# Mutating a nanobody against a HesB-like domain-containing protein

The target is a HesB-like domain-containing protein: MGAILQITAAAAAELGRQASVAGTPGLMHLDLQHGHCEKHVIRLQPGHLSGRPVARADGVTLHAPEPQIELLQGLTLDYRSDISGGGFLILSSDQVRCCACGSAFSRH

The starting nanobody, numbered sequentially along its chain: ELQLVESGGGLVQAGGSLTVSCAASGRTISNSAMGWSRQAPGKERELVAVIFDDGYTNYADTVKGRFTISRDNAKNTLYLQMNSLKPEDTAMYYCAADNPDDYDSEYWGQGTQVTVSG

Predicted complex (target, then binder):
Amino acid sequence: MGAILQITAAAAAELGRQASVAGTPGLMHLDLQHGHCEKHVIRLQPGHLSGRPVARADGVTLHAPEPQIELLQGLTLDYRSDISGGGFLILSSDQVRCCACGSAFSRH
Amino acid sequence: ELQLVESGGGLVQAGGSLTVSCAASGRTISNSAMGWSRQAPGKERELVAVIFDDGYTNYADTVKGRFTISRDNAKNTLYLQMNSLKPEDTAMYYCAADNPDDYDSEYWGQGTQVTVSG
């Protein structure tokens, strides 16, 4: 089985940049918060050792809380600099509905 | 309940080698992400090495090729082998571990001092 969560090259580059700036090279954390427009909102934070690896690319490992892993299965994390609200987004798909900013999603 | 105790620090000449250890008690560390951080006087703490629960490792650019993180599951102990030491490696070295009960925090040890002279 490949990675639980897919990350685009743009997302991997930005994750690496943020981890390096925070002094935790190669380590980022993603967790899901309750959303308003969609059920889940993503939050990215540098430097948390806790959780399980859900993606690896370009020397960056992304962790997430064990209870949230099933919700992340098969999703793709992207990064776009023109998006308000932090720039990371979950890509829409047949299985996933996103709000306009992309940082909030629900599974079908 | 997890406790982390670092040891093995000391004074070493530039170019030398040193191994620091982190003994864990209260929980097995075999399926935990573990790391070494360091803090020099007047500087922010920085993560220098991580070993993940599946054995994958990552290093800060400043230590790549010189430092090696490893774990001995039978001894419940984490190691950092430091080779080709430089004066800028002088710092308090701290062991850290994942917190399975609070995904926003980590467990930390008290640290062991490494001083590189010359």

Every structure and binding outcome here is computed rather than measured.

## 1. Positions 52 and 54

Changing F to H at position 52 and D to W at position 54, both in CDR2, ranks worse than the starting design, which remains the parent. There, F52 rests against target L27, T61 and H63, while D54 forms a salt bridge with target R56. The mutant cannot be placed reliably, and neither mutation can be blamed individually.

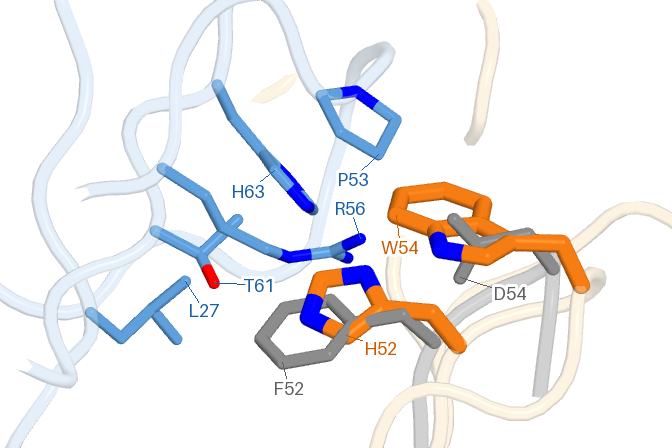
F to H at position 52 and D to W at position 54, overlaid on the parent's pose near target L27, R56 and H63, with old side chains gray, new ones orange and target residues blue. Here and below, any dashes link polar atoms that lie close in one sampled model; some don't hold up in repeat predictions, and the text doesn't count them.

## 2. Position 106

E to V at position 106, in CDR3, is predicted to bind worse. E106 lies against target L49 and hydrogen-bonds to its backbone. Valine's side chain cannot make that bond, which may be why no dependable binding mode emerges.

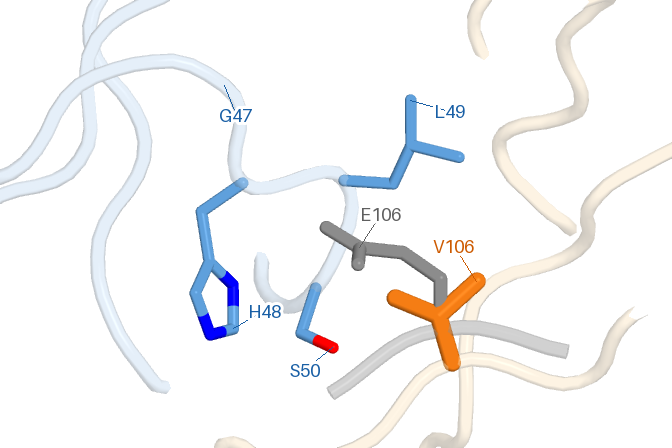
E to V at position 106, beside target H48, L49 and S50.

## 3. Position 35

The calculation disfavors G to R at position 35, in CDR1. G35 only grazes target L49, and the mutant's placement is uncertain. A long, charged side chain probably lacks room here.

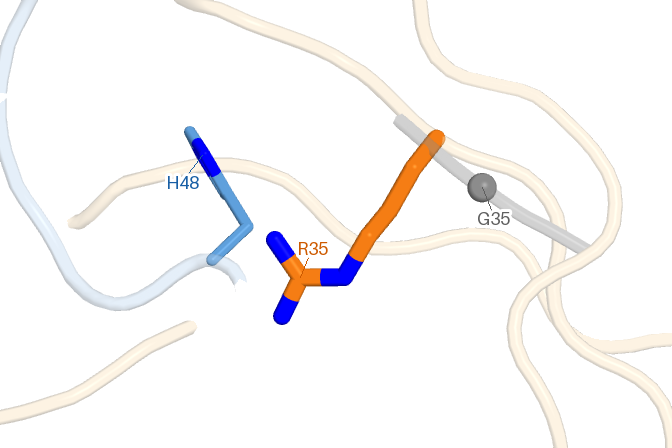
G to R at position 35, with target H48.

## 4. Position 106

E to D at position 106 ranks better, and this mutant becomes the parent. Aspartate keeps the interactions with target L49, touches H48, and hydrogen-bonds to the backbone and side chain of S50. Nearby, binder D98 trades contact with target L49 for a bond to the G51 backbone. The shorter acid seems to suit this loop in the present setting.

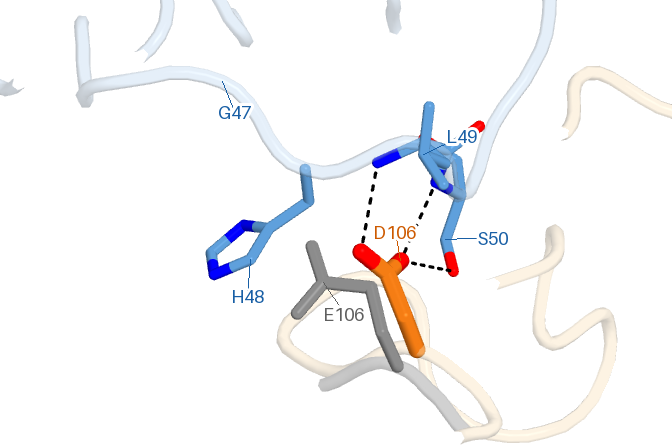
E to D at position 106, beside target H48, L49 and S50.

## 5. Positions 52 and 104

With F to E at position 52 and D to Y at position 104, the nanobody is predicted to bind far better, and both mutations are carried forward. E52 gives up target L27, stays against T61 and gains a hydrogen bond to H63.

In CDR3, D104 has a salt bridge to target R43 and a backbone bond to H48, but sits near the target's negatively charged D31. Y104 instead hydrogen-bonds to both D31 and R43, plausibly relieving repulsion. Binder V50 also reaches target L27, while binder L47 and N58 meet target P25. This mutant does not separate the mutations' contributions.

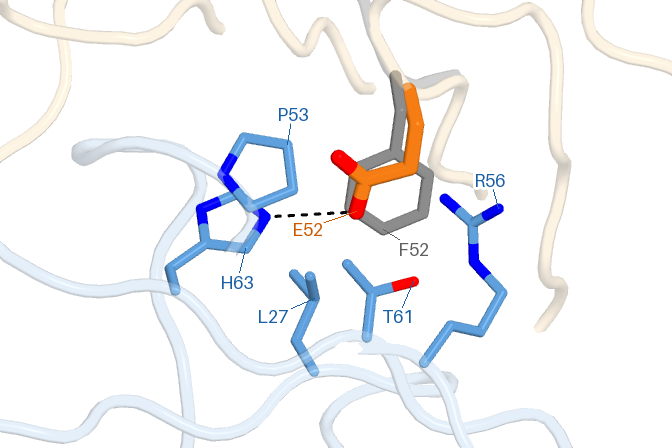
F to E at position 52, near target L27, T61 and H63.

## 6. Position 106

Reverting D to E at position 106 leaves the ranking about level, so the parent keeps D106. Glutamate holds on to target H48 and L49 but loses the bonds to S50. Those bonds appear dispensable in this parent: a mutation's advantage can depend on the surrounding sequence.

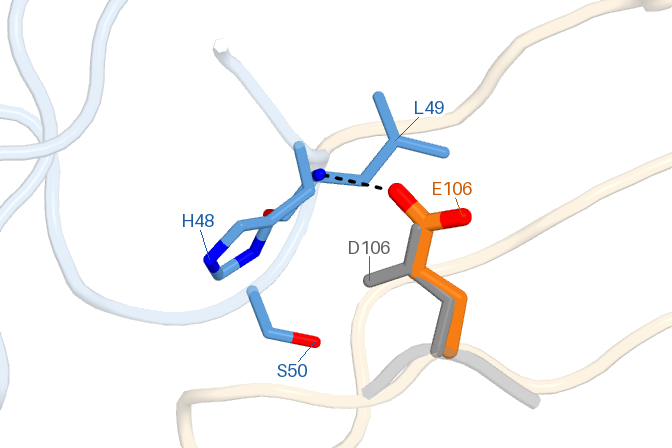
D to E at position 106, beside target H48, L49 and S50.

## 7. Positions 58 and 103

Combining N to Q at position 58 with Y to I at position 103 ranks lower. In CDR2, Q58 replaces a hydrogen bond to the target's G59 backbone with bonds to its G26 backbone and T61. In CDR3, Y103 spreads across a broad target patch, hydrogen-bonding to H29 and the backbones of L30 and H63, whereas I103 touches only P65. Losing the ring and hydroxyl is a likely cost, though Q58 may contribute.

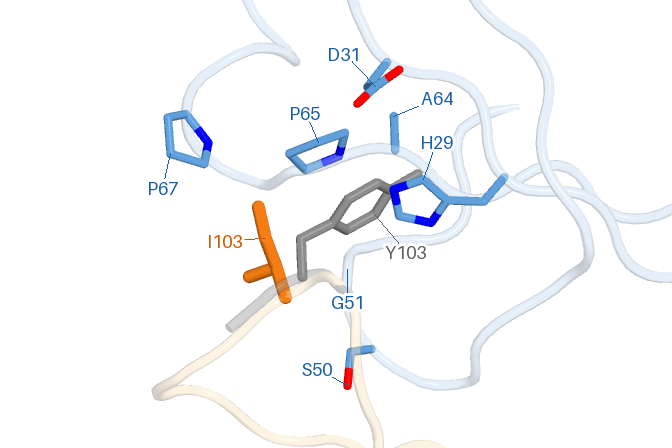
Y to I at position 103, near target H29, G51 and P65.

## 8. Position 56

Y to P at position 56, in CDR2, is disfavored. Tyrosine lies against target R56 and G59, while proline reaches only R56. The smaller contact surface, or proline's constraint on the backbone, could be responsible.

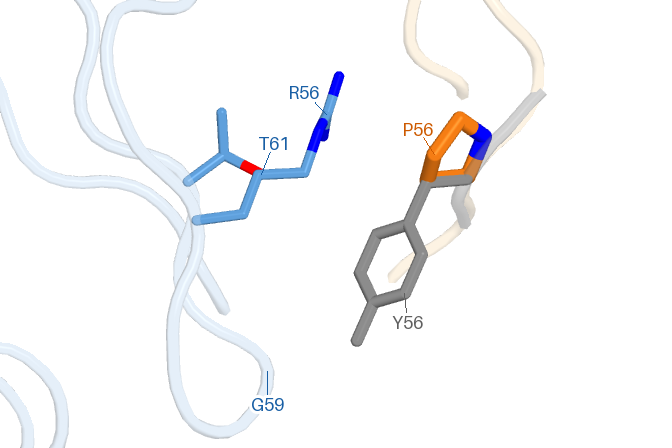
Y to P at position 56, near target R56, G59 and T61.

## 9. Positions 103 and 105

The mutant carrying Y to E at position 103 and S to P at position 105 ranks far worse. Its position on the target is unresolved. Glutamate removes the broad aromatic surface of Y103, and proline, lacking an amide hydrogen, may disrupt the backbone bond from S105 to target S50. Either could explain the drop.

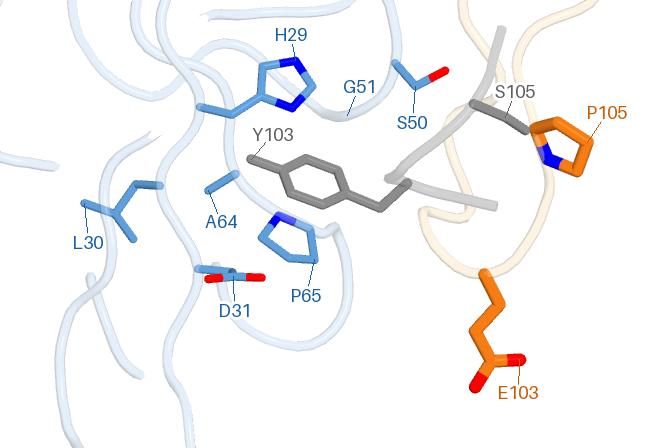
Y to E at position 103 and S to P at position 105, overlaid on the parent's pose near target H29, S50 and P65.

## 10. Position 96

A to W at position 96, in CDR3, is predicted to bind far worse. Alanine makes only glancing contact with target L49, and tryptophan yields no trustworthy complex. As at position 35, light contact need not mean spare room.

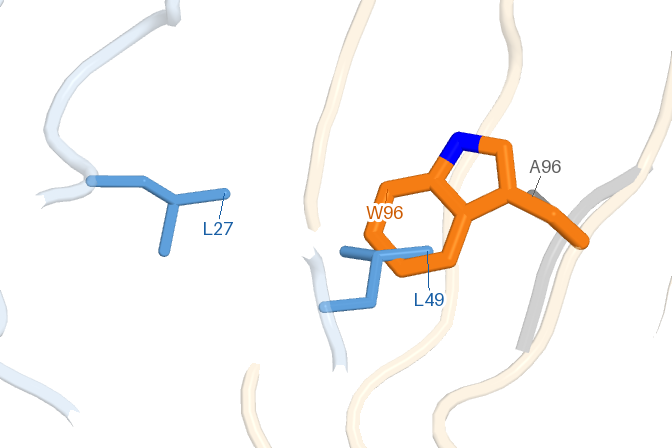
A to W at position 96, overlaid on the parent's pose near target L27 and L49.

## 11. Position 33

The calculation strongly disfavors A to W at position 33, in CDR1. Alanine touches only target L49, while tryptophan also reaches L27, P53, T61 and H63. However, binder V50, N58 and Y103 lose contact with target L27, G26 and H29, respectively. The large ring seems to gain its contacts by disturbing the surrounding fit.

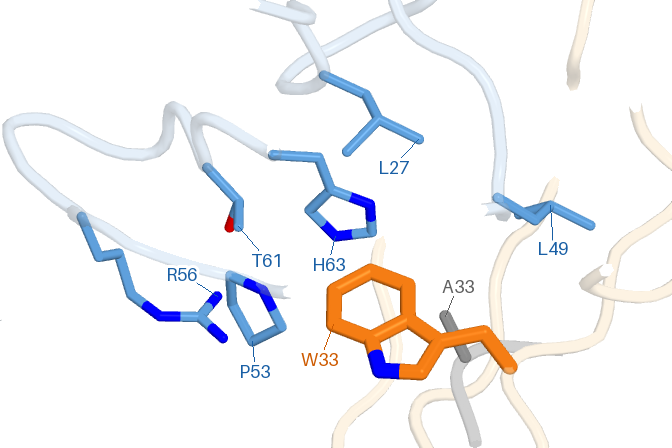
A to W at position 33, among target L27, L49, P53, T61 and H63.

## 12. Position 99

N to Y at position 99, in CDR3, ranks far lower. N99 bonds to target S50 through its backbone, which tyrosine could also do in principle. With no reliable placement for the mutant, the contacts leave this result unexplained.

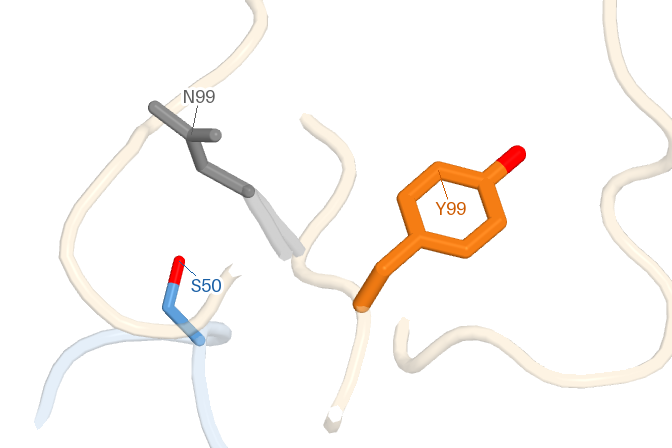
N to Y at position 99, overlaid on the parent's pose beside target S50.

## 13. Positions 33 and 52

Predicted binding is far worse with A to V at position 33 and E to K at position 52. No convincing complex forms in the model. Valine may crowd target L49, while lysine reverses the charge beside target T61 and H63, but their effects cannot be separated.

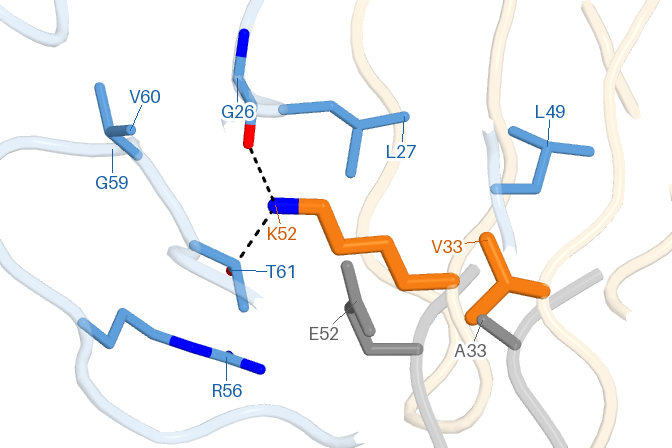
A to V at position 33 and E to K at position 52, near target L27, L49, R56 and T61.

## 14. Position 52

E to Y at position 52 ranks about the same, and the parent retains E52. Tyrosine preserves the contact with target T61 and the hydrogen bond to H63, adding packing against P53 and H63. Elsewhere, binder L47 gains contacts and N58 loses some. The shared hydrogen bond may explain why such different side chains fare alike.

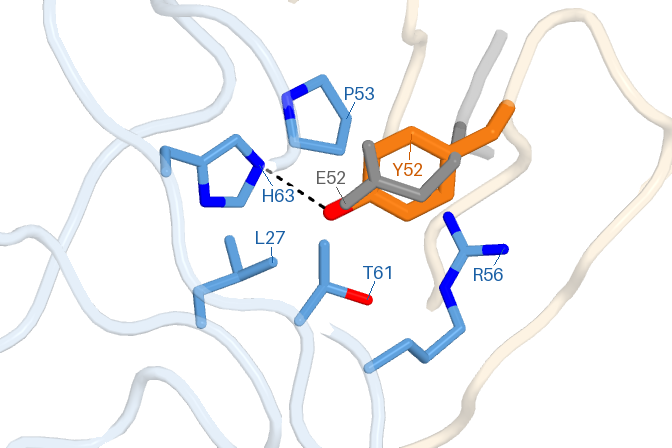
E to Y at position 52, near target P53, T61 and H63.

## 15. Position 53

The calculation favors D to W at position 53, in CDR2, making this mutant the parent. Where aspartate only brushes target P53, tryptophan lies against both P53 and R56. Its flat ring system probably helps by covering the proline ring and the arginine side chain.

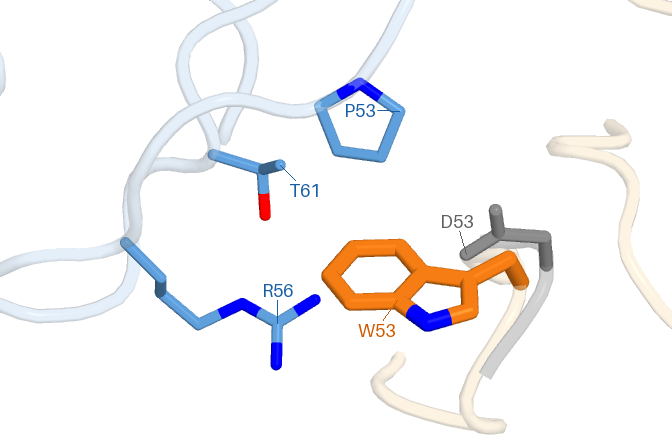
D to W at position 53, near target P53, R56 and T61.

## 16. Positions 52 and 56

Together, E to F at position 52 and Y to F at position 56 rank far worse. F52 touches target L27, T61 and H63 but lacks the hydrogen bond to H63. F56 keeps target R56 and loses G59, and binder W53 loses its contact with R56. Either mutation might drive these changes.

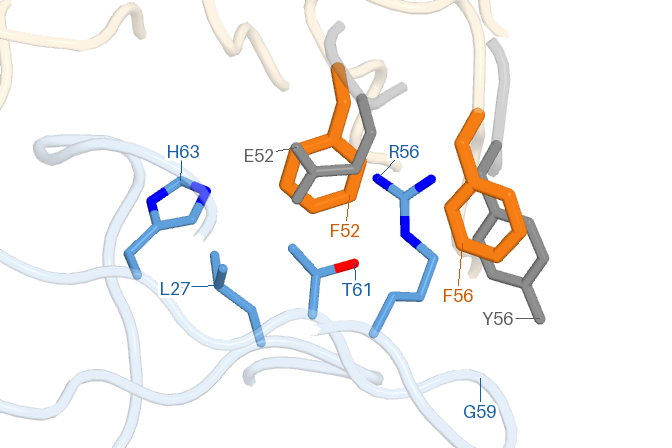
E to F at position 52 and Y to F at position 56, near target L27, R56, G59 and H63.

## 17. Position 56

On its own, Y to F at position 56 leaves predicted binding essentially unchanged, and the parent keeps Y56. Both rings contact target R56 and G59, so the hydroxyl seems unnecessary. The preceding loss therefore points to F52, alone or in combination with F56.

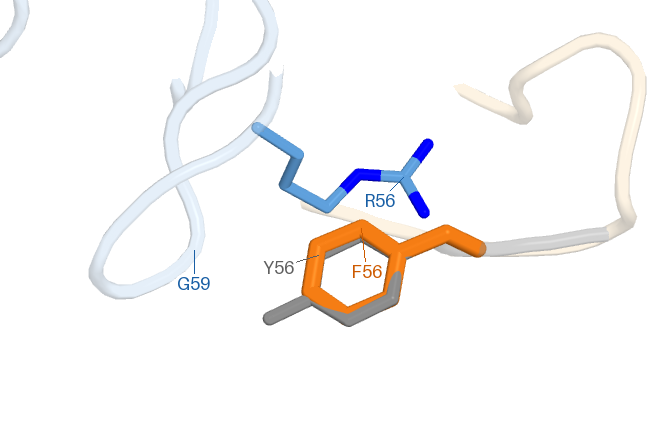
Y to F at position 56, beside target R56 and G59.

## What this target wants from a binder

The best design carries E52, W53, Y104 and D106. It has a confidently modelled interface and is predicted to bind far better than the start.

Its sequence: ELQLVESGGGLVQAGGSLTVSCAASGRTISNSAMGWSRQAPGKERELVAVIEWDGYTNYADTVKGRFTISRDNAKNTLYLQMNSLKPEDTAMYYCAADNPDDYYSDYWGQGTQVTVSG

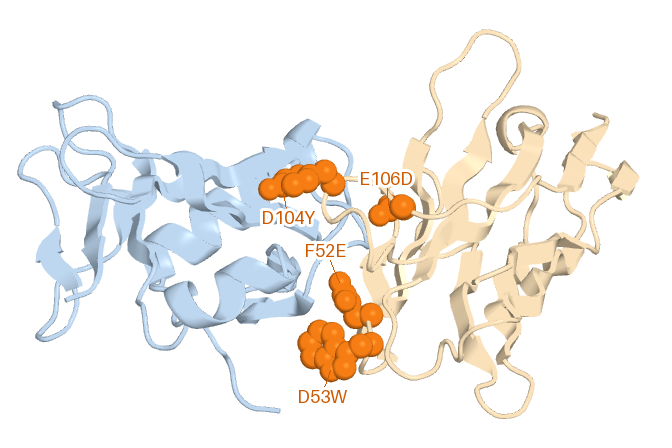
The final complex, with the target pale blue, the binder pale orange and side chains that differ from the start as orange spheres.

Around target L49 and S50, the predictions favor a close fit. Binder positions 33, 35 and 96 should stay small, N99 and S105 should keep their backbone bonds, and position 106 prefers either acid to valine.

In CDR2, they favor a side chain at position 52 that hydrogen-bonds to target H63, as E and Y do. Tryptophan at 53 and an aromatic ring at 56 suit the target surface around P53, R56 and G59, alongside the salt bridge from binder D54. In CDR3, the best design has tyrosines at 103, against target P65, and at 104, beside target D31, although neither position is tested alone.

The predictions argue against bulk at binder positions 33, 35 and 96, tyrosine at 99, proline at 56 and probably phenylalanine at 52. They favor added contacts only where the existing fit survives.